# Side-chain replacements in a minibinder against a LppP/LprE lipoprotein

The target is the LppP/LprE lipoprotein from Microbacterium, possibly a single domain of it.

Target sequence: MTPIEARDQTNSVLDGTIAAAGAADWVRDRNGSPIPEECTVDGAGGVTFGHGAYARVSGDDPSADAQRVADYWTSIGIETRIVNDPTPTVFGRGGPVNAISFGTAPGYTISLGGVCVPGDPFDYYDDIPTPAPSS

Starting minibinder sequence: SKRIVMKTLGEDSKGGDYLAQVWYNDETKTFEIFITLENGTVLVIILDKNKNYIVFYNGKLVYSLPEDDSKVVEEVLRKVIKRFF

Co-folded model of the target and the binder:
Amino acid sequence: MTPIEARDQTNSVLDGTIAAAGAADWVRDRNGSPIPEECTVDGAGGVTFGHGAYARVSGDDPSADAQRVADYWTSIGIETRIVNDPTPTVFGRGGPVNAISFGTAPGYTISLGGVCVPGDPFDYYDDIPTPAPSS
Amino acid sequence: SKRIVMKTLGEDSKGGDYLAQVWYNDETKTFEIFITLENGTVLVIILDKNKNYIVFYNGKLVYSLPEDDSKVVEEVLRKVIKRFF
Repeated sequence: MTPIEARDQTNSVLDGTIAAAGAADWVRDRNGSPIPEECTVDGAGGVTFGHGAYARVSGDDPSADAQRVADYWTSIGIETRIVNDPTPTVFGRGGPVNAISFGTAPGYTISLGGVCVPGDPFDYYDDIPTPAPSS
Repeated sequence: SKRIVMKTLGEDSKGGDYLAQVWYNDETKTFEIFITLENGTVLVIILDKNKNYIVFYNGKLVYSLPEDDSKVVEEVLRKVIKRFF
């Protein structure tokens, strides 16, 4: 998997999670641009993409929304755990992500850490000119 | 008059996950940090501009925490202070 494919996967999982969670008026981190971060894969340097979002308008049934999120994550290979009390929260690991979480209080939020792939995070920063491709 | 300013996830010392939501209260000029652990524990930290803070453990104001929960608070505080201070 290339870094661009991993970045795209991060956006795809976030979009699917938002759709499953429902609610309204979602604001994506960095206007939808995942942030590159350093990681280690097979003892070598790698890149992962962090992402997230929050909703300005929460859903009326957080428990039902959390269950739909958990079902979606399970359907795409994410190992999923739900905490129902005091407020529904869903935790996920594996598959297309390193880690992901969905919380419903105080507001609906999603925090996502993408899979680590070989590459250099510096090549993927939005505010830095990207040099000629290196793989 | 509150707005979310940060969110992060992590792992406690027993391998359980946590989710932290960081809100800023414009009226009190404090960060309100809500941490949910996979075991159902809820921690709320109120952090002021001088790095003074108080902790609510499952809704109760406390002055000390179990060691594992204290490590989560310290980690989250470190991240918030690094970002905003």

Every structure described here, and every gain, loss or neutral effect, is a computational estimate and not a measurement.

## 1. p.Glu38Gly

The replacement p.Glu38Gly is predicted to be very harmful relative to the starting design, which serves as the baseline until a variant improves on it. Binder Glu38 sits in a loop, lies against target Arg81 and Phe91, and forms a salt bridge with that arginine. With glycine, the binder has no reliable placement on the target. Losing the side chain and loosening the loop may both contribute.

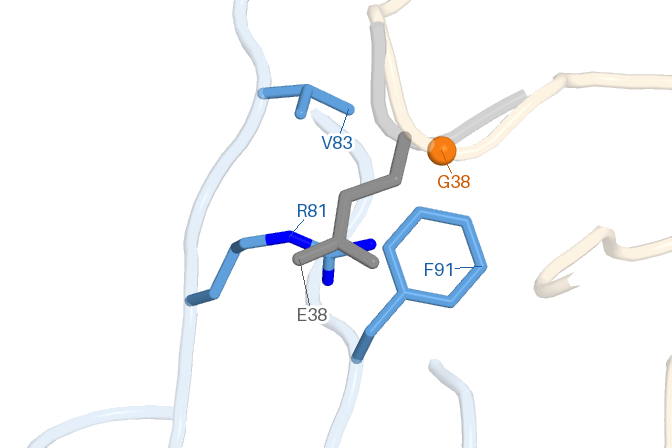
The site of p.Glu38Gly, with the old side chain in gray, the new residue in orange, and target Arg81, Val83 and Phe91 in blue. Dashes in these pictures mark polar contacts in a single prediction; some don't hold up in repeat predictions, and the text doesn't count them.

## 2. p.Thr36Val

With p.Thr36Val, the modelled interface improves, and this variant becomes the baseline. Both residues rest against target Thr89 from the binder's third strand. Valine keeps threonine's branched shape but trades a hydroxyl for a methyl, which probably suits a partly buried site. Elsewhere, binder Leu19 gains contact with target Phe102, while binder Ile4 loses target Thr109.

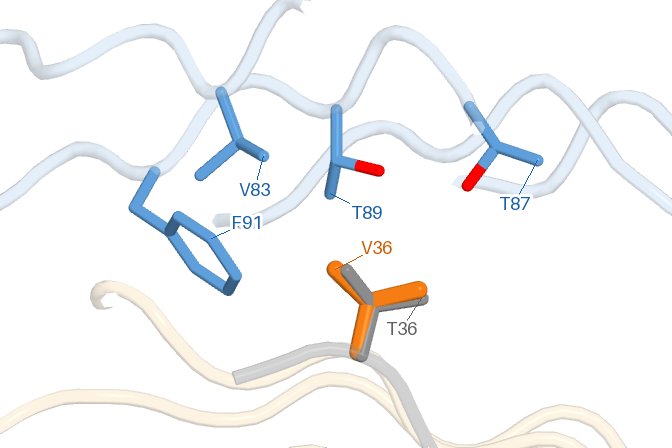
Binder p.Thr36Val beside target Val83, Thr87, Thr89 and Phe91.

## 3. p.Tyr18Ile

The modelled interface deteriorates sharply with p.Tyr18Ile. Binder Tyr18, in the second strand, only grazes target Phe91 and Ser101, yet the isoleucine variant yields no dependable complex. Such light contacts do not explain so large an effect. The baseline keeps tyrosine.

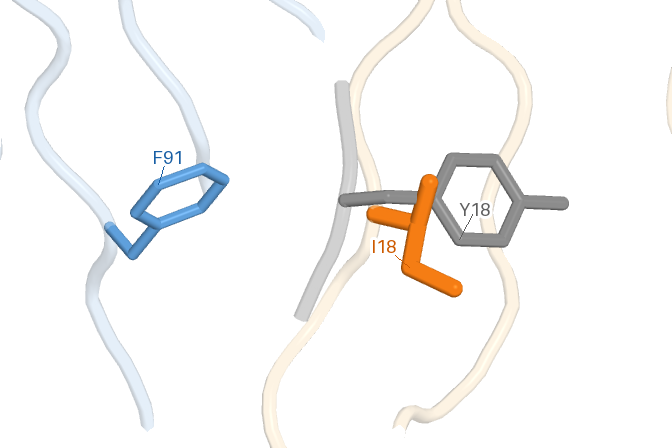
The p.Tyr18Ile variant overlaid on the baseline pose, with target Phe91.

## 4. p.Asp17Glu

This step makes p.Asp17Glu, which is predicted to be strongly harmful. From the second strand, binder Asp17 forms salt bridges with target Arg81 and Arg93 and leans on Phe91. Glutamate preserves the charge, but the binder's position becomes uncertain. Its extra methylene may put the carboxylate where it fits poorly, so even a conservative replacement can be costly.

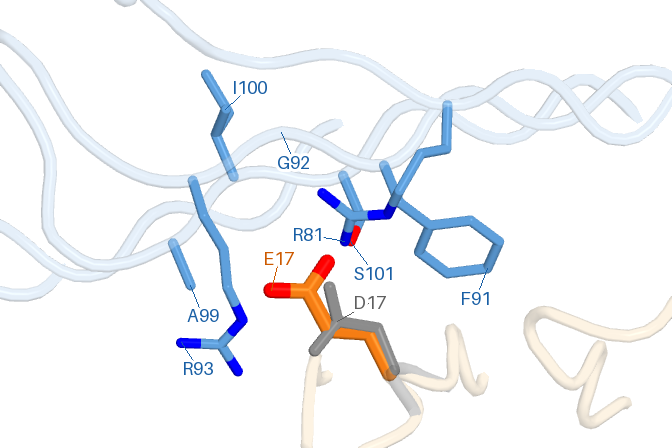
The p.Asp17Glu variant superimposed on the baseline pose, near target Arg81, Phe91, Arg93 and Ala99.

## 5. p.Tyr18Val

Under p.Tyr18Val, the modelled interface deteriorates severely. The binder tyrosine's marginal contacts with target Phe91 and Ser101 again offer little explanation for why the variant cannot be placed with confidence. Valine generally favors strands, but that tendency is evidently not enough in this baseline.

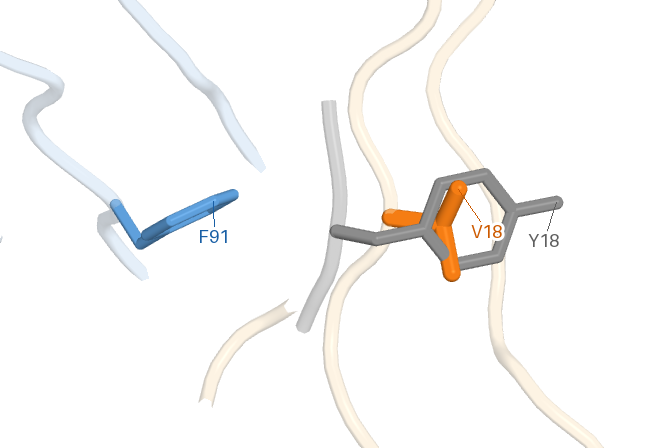
Binder p.Tyr18Val shown with target Phe91.

## 6. p.Val36Met

The replacement p.Val36Met is predicted to be highly harmful, so valine stays. Binder Val36 sits against target Thr89, whereas methionine leaves no convincing bound arrangement. Since threonine and valine are both accommodated, the likely requirement is a compact side chain, with hydrophobicity helping only within that size.

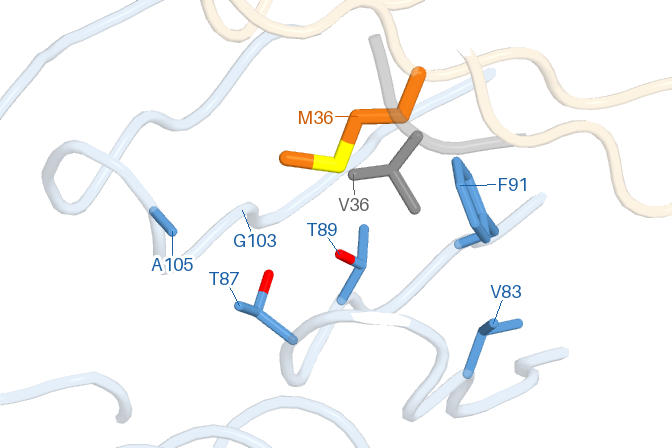
Binder p.Val36Met among target residues including Val83, Thr89, Phe91 and Ala105.

## 7. p.Glu38Asp

When p.Glu38Asp is introduced, the modelled interface deteriorates greatly. The binder's glutamate reaches target Arg81 and Phe91, but with aspartate no trustworthy complex emerges. The charge is unchanged and the side chain is one carbon shorter, which suggests that reach matters at this loop position.

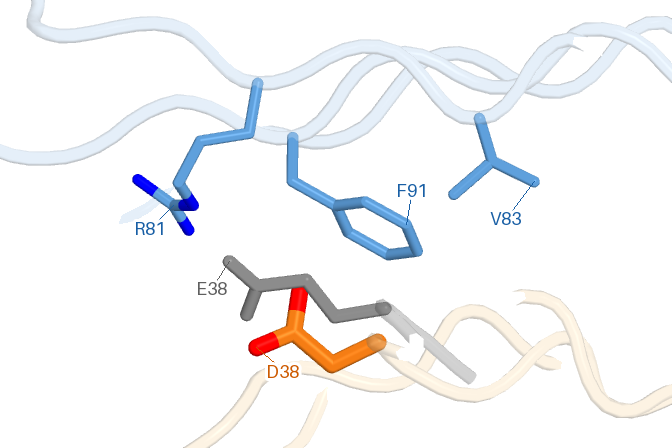
The p.Glu38Asp variant laid over the baseline pose, with target Arg81, Val83 and Phe91.

## 8. p.Glu38Met

At the same binder position, p.Glu38Met is predicted to be very harmful. Methionine has enough length to approach target Phe91 but cannot form a salt bridge with Arg81, and the binder's placement is unresolved. Together, the glycine, aspartate and methionine variants suggest that this site needs both the length and the charge of glutamate.

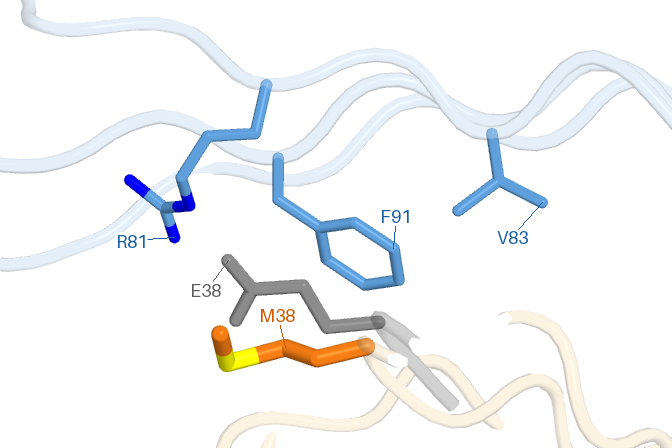
The p.Glu38Met variant superimposed on the baseline pose, beside target Arg81, Val83 and Phe91.

## 9. p.Leu19Ala

With p.Leu19Ala, the modelled interface improves greatly, and alanine joins Val36 in the baseline. Binder Leu19, in the second strand, contacts target Phe91, Ser101 and Phe102, while alanine keeps only Phe91. Packing is also lost between binder Gln21 and target Pro106, and between binder Trp23 and target Gly107.

A better prediction thus comes with less contact. One plausible reading is that leucine crowds the target's strands and a methyl group lets the surfaces settle together, although the contacts alone do not establish this.

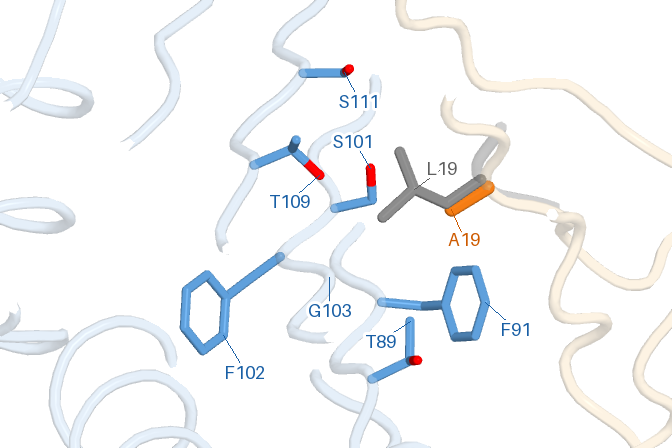
Binder p.Leu19Ala with target residues including Phe91, Ser101, Phe102 and Gly103.

## 10. p.Asp17Leu

The replacement p.Asp17Leu is predicted to be helpful and is carried forward. The binder gives up aspartate's salt bridges with target Arg81 and Arg93, and leucine lies against Phe91, Arg93 and Ala99. An aromatic ring, the aliphatic stem of an arginine and a methyl group can form a nonpolar patch, which may suit leucine better than a carboxylate.

Elsewhere, the backbone of binder Gly15 gains a hydrogen bond to target Arg93, and binder Val36 now reaches target Phe91. Binder Glu11 loses its packing against target Arg93.

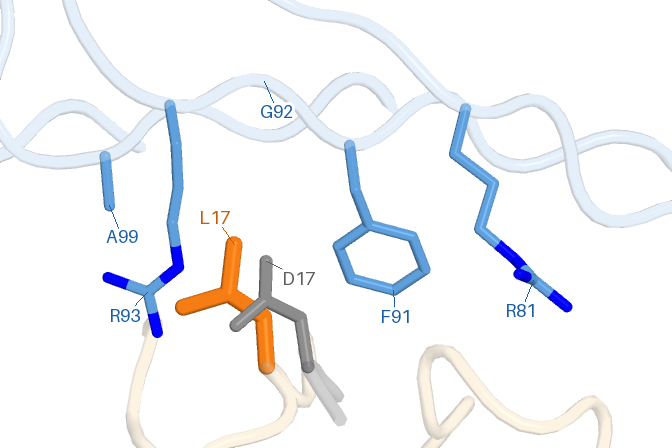
Binder p.Asp17Leu beside target Arg81, Phe91, Gly92, Arg93 and Ala99.

## 11. p.Gln21Tyr

The modelled interface deteriorates sharply after p.Gln21Tyr. Binder Gln21, in the second strand, hydrogen-bonds to the backbone of target Ala105 and Gly107, and both touches and hydrogen-bonds to Thr109. Tyrosine instead bonds to the backbone of target Gly103 and rests against Gly103 and Thr109, while binder Val42 picks up target Pro86. These contacts apparently cannot substitute for an amide that serves as both donor and acceptor beside the target loop.

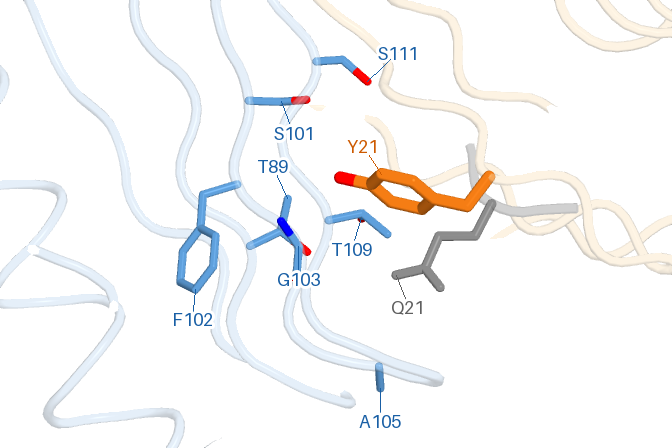
Binder p.Gln21Tyr with target residues including Gly103, Ala105 and Thr109.

## 12. p.Leu17Ser

This step makes p.Leu17Ser, which is predicted to be harmful. The binder's serine still touches target Phe91 and forms a hydrogen bond with Arg93, but lacks leucine's packing against Arg93 and Ala99. Covering this patch seems to be worth more than the added polar contact, and the baseline retains leucine.

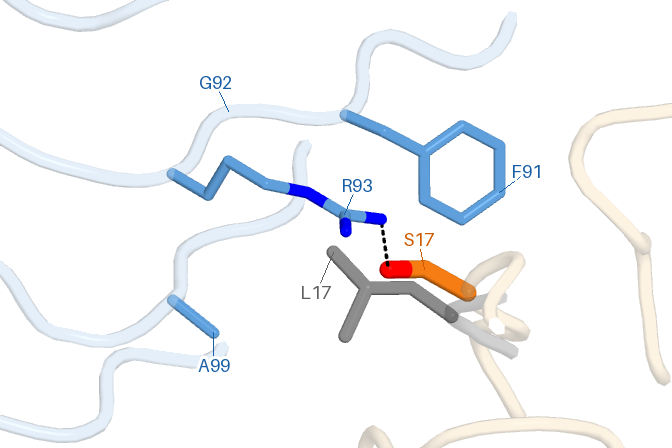
Binder p.Leu17Ser next to target Phe91, Gly92, Arg93 and Ala99.

## 13. p.Trp23Ser

With p.Trp23Ser, the modelled interface deteriorates. Binder Trp23, in the second strand, lies against target Pro106, whereas serine makes no lasting contact. Aromatic rings often pair well with proline, and losing that pairing probably accounts for the decline. New contacts from binder Gln21, Phe34 and Val36 to target Pro106, Ala105 and Val83, respectively, do not compensate.

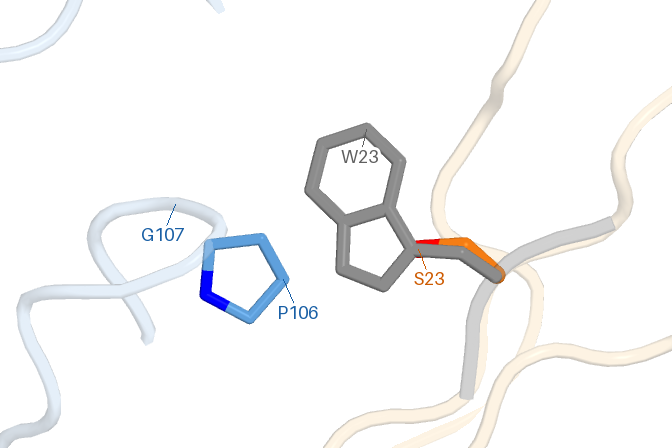
Binder p.Trp23Ser beside target Pro106 and Gly107.

## 14. p.Glu11Gln

The replacement p.Glu11Gln is predicted to be harmless but brings no clear gain, so the baseline stands. Binder Glu11, in the first strand, forms a salt bridge with target Arg93, which glutamine merely brushes. Binder Glu38 takes up a salt bridge with that same arginine, possibly offsetting the loss.

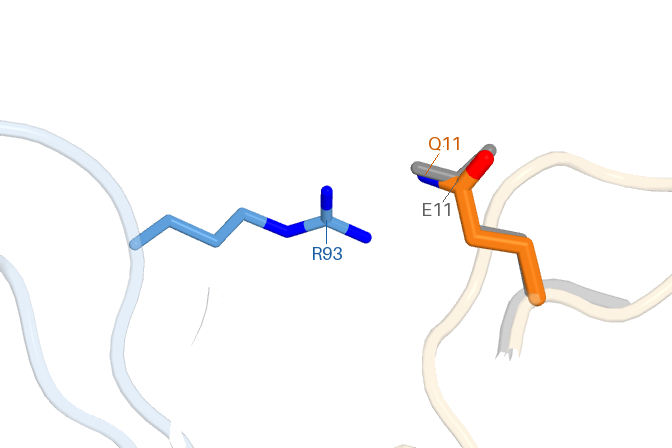
Binder p.Glu11Gln shown with target Arg93.

## 15. p.Leu37Arg

After p.Leu37Arg, the modelled interface is essentially unchanged, and leucine is kept. At this position in the binder's third strand, either residue only skims target Val83 and Phe91. Neighboring side chains in a strand usually point in opposite directions, so with binder Val36 facing the target, residue 37 probably points away.

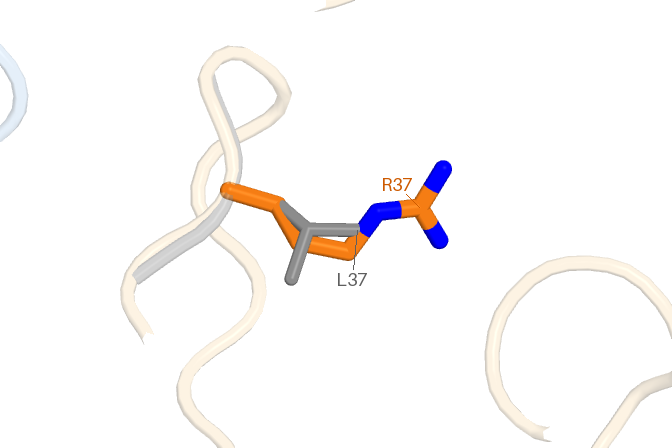
Binder p.Leu37Arg, with no target residue near enough to be drawn.

## 16. p.Leu17Val

Introducing p.Leu17Val is predicted to be severely harmful. Binder Leu17 spans target Phe91, Arg93 and Ala99, but the valine variant finds no reliable position on the target. Valine is shorter and branches nearer the backbone. Because the still smaller serine costs less, that branching may be more to blame than lost reach.

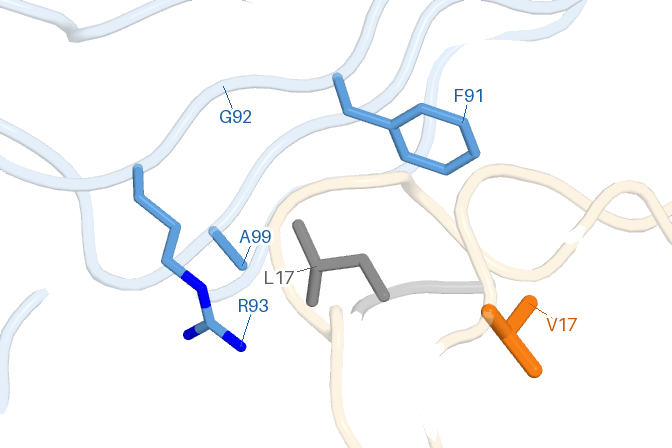
The p.Leu17Val variant overlaid on the baseline pose, with target Phe91, Gly92, Arg93 and Ala99.

## 17. p.Gln21Ile

Under p.Gln21Ile, the modelled interface deteriorates greatly. Isoleucine keeps contact with target Thr109, but its side chain cannot hydrogen-bond to that residue or to the backbone of Ala105 and Gly107. Binder Val42 again gains target Pro86 without rescuing the design. As with tyrosine, the result points to the importance of glutamine's particular hydrogen bonds.

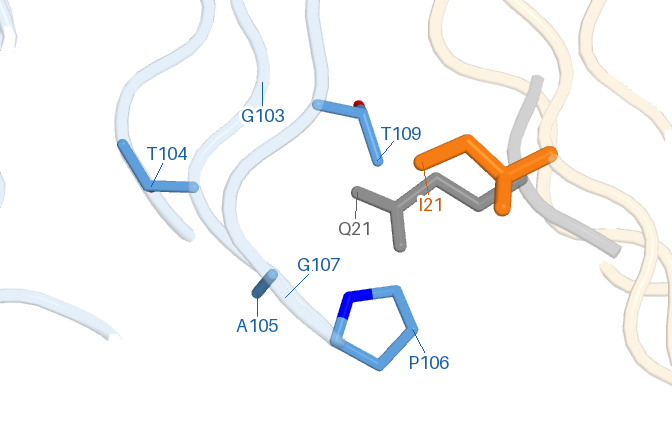
Binder p.Gln21Ile with target residues including Ala105, Pro106, Gly107 and Thr109.

## 18. p.Tyr18Ile

Made on the present baseline, p.Tyr18Ile is predicted to be harmless, with no advantage that would carry it forward. Binder Tyr18 grazes target Phe91, and isoleucine has no persistent contact. Binder Leu9 gains target Ser101 and binder Gln21 gains target Pro106, while binder Glu38 stops packing against target Arg81.

The same replacement is predicted to be very harmful in step 3, before the binder acquires Ala19 and Leu17. The improved interface may absorb the disturbance more easily, although neither residue can be credited separately.

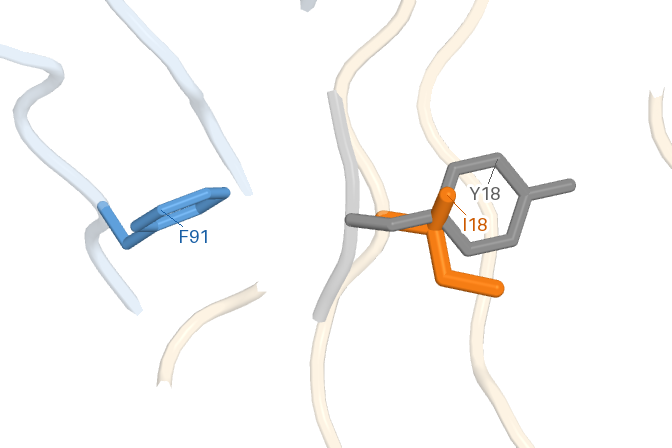
Binder p.Tyr18Ile beside target Phe91.

## The resulting design and what the predictions favor

The best design overall is the baseline from step 10. It carries p.Thr36Val, p.Leu19Ala and p.Asp17Leu, and its interface is confidently modelled and greatly improved over the start.

Final minibinder sequence: SKRIVMKTLGEDSKGGLYAAQVWYNDETKTFEIFIVLENGTVLVIILDKNKNYIVFYNGKLVYSLPEDDSKVVEEVLRKVIKRFF

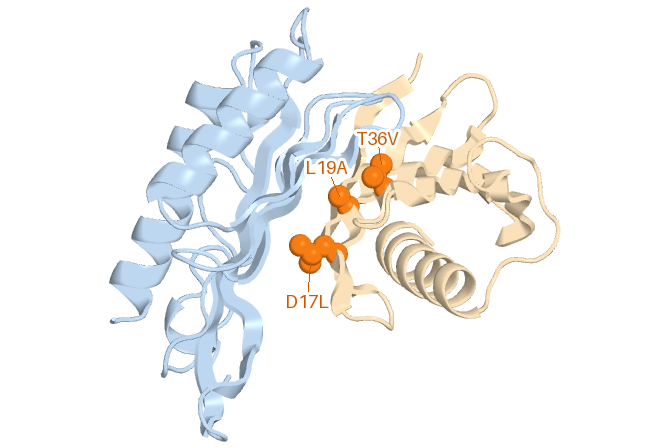
The whole final complex, with the target in pale blue, the binder in pale orange, and side chains that differ from the start as orange spheres.

The predictions favor closely fitted side chains around target Phe91. On the binder, that means leucine at 17, a small alanine at 19, a compact valine at 36 and glutamate at 38. Glu38 lies against target Arg81 and Phe91 in the final model, although its earlier salt bridge is no longer seen. At the target loop around Pro106, the preferred binder residues are a hydrogen-bonding glutamine at 21 and an aromatic tryptophan at 23.

Other binder contacts are present but untested: Ile4 with target Tyr54, Lys7 in a salt bridge with target Asp29, Leu9 with target Ala99, Ile100 and Ser111, and Phe34 with target Pro106. The binder tolerates glutamine at 11 and arginine at 37, while tolerance at 18 depends on the surrounding sequence.

The predictions argue against longer side chains at binder positions 19 and 36, acidic, small polar or beta-branched residues at 17, and a shorter or uncharged residue at 38. They also disfavor giving up the amide at 21 or the aromatic ring at 23.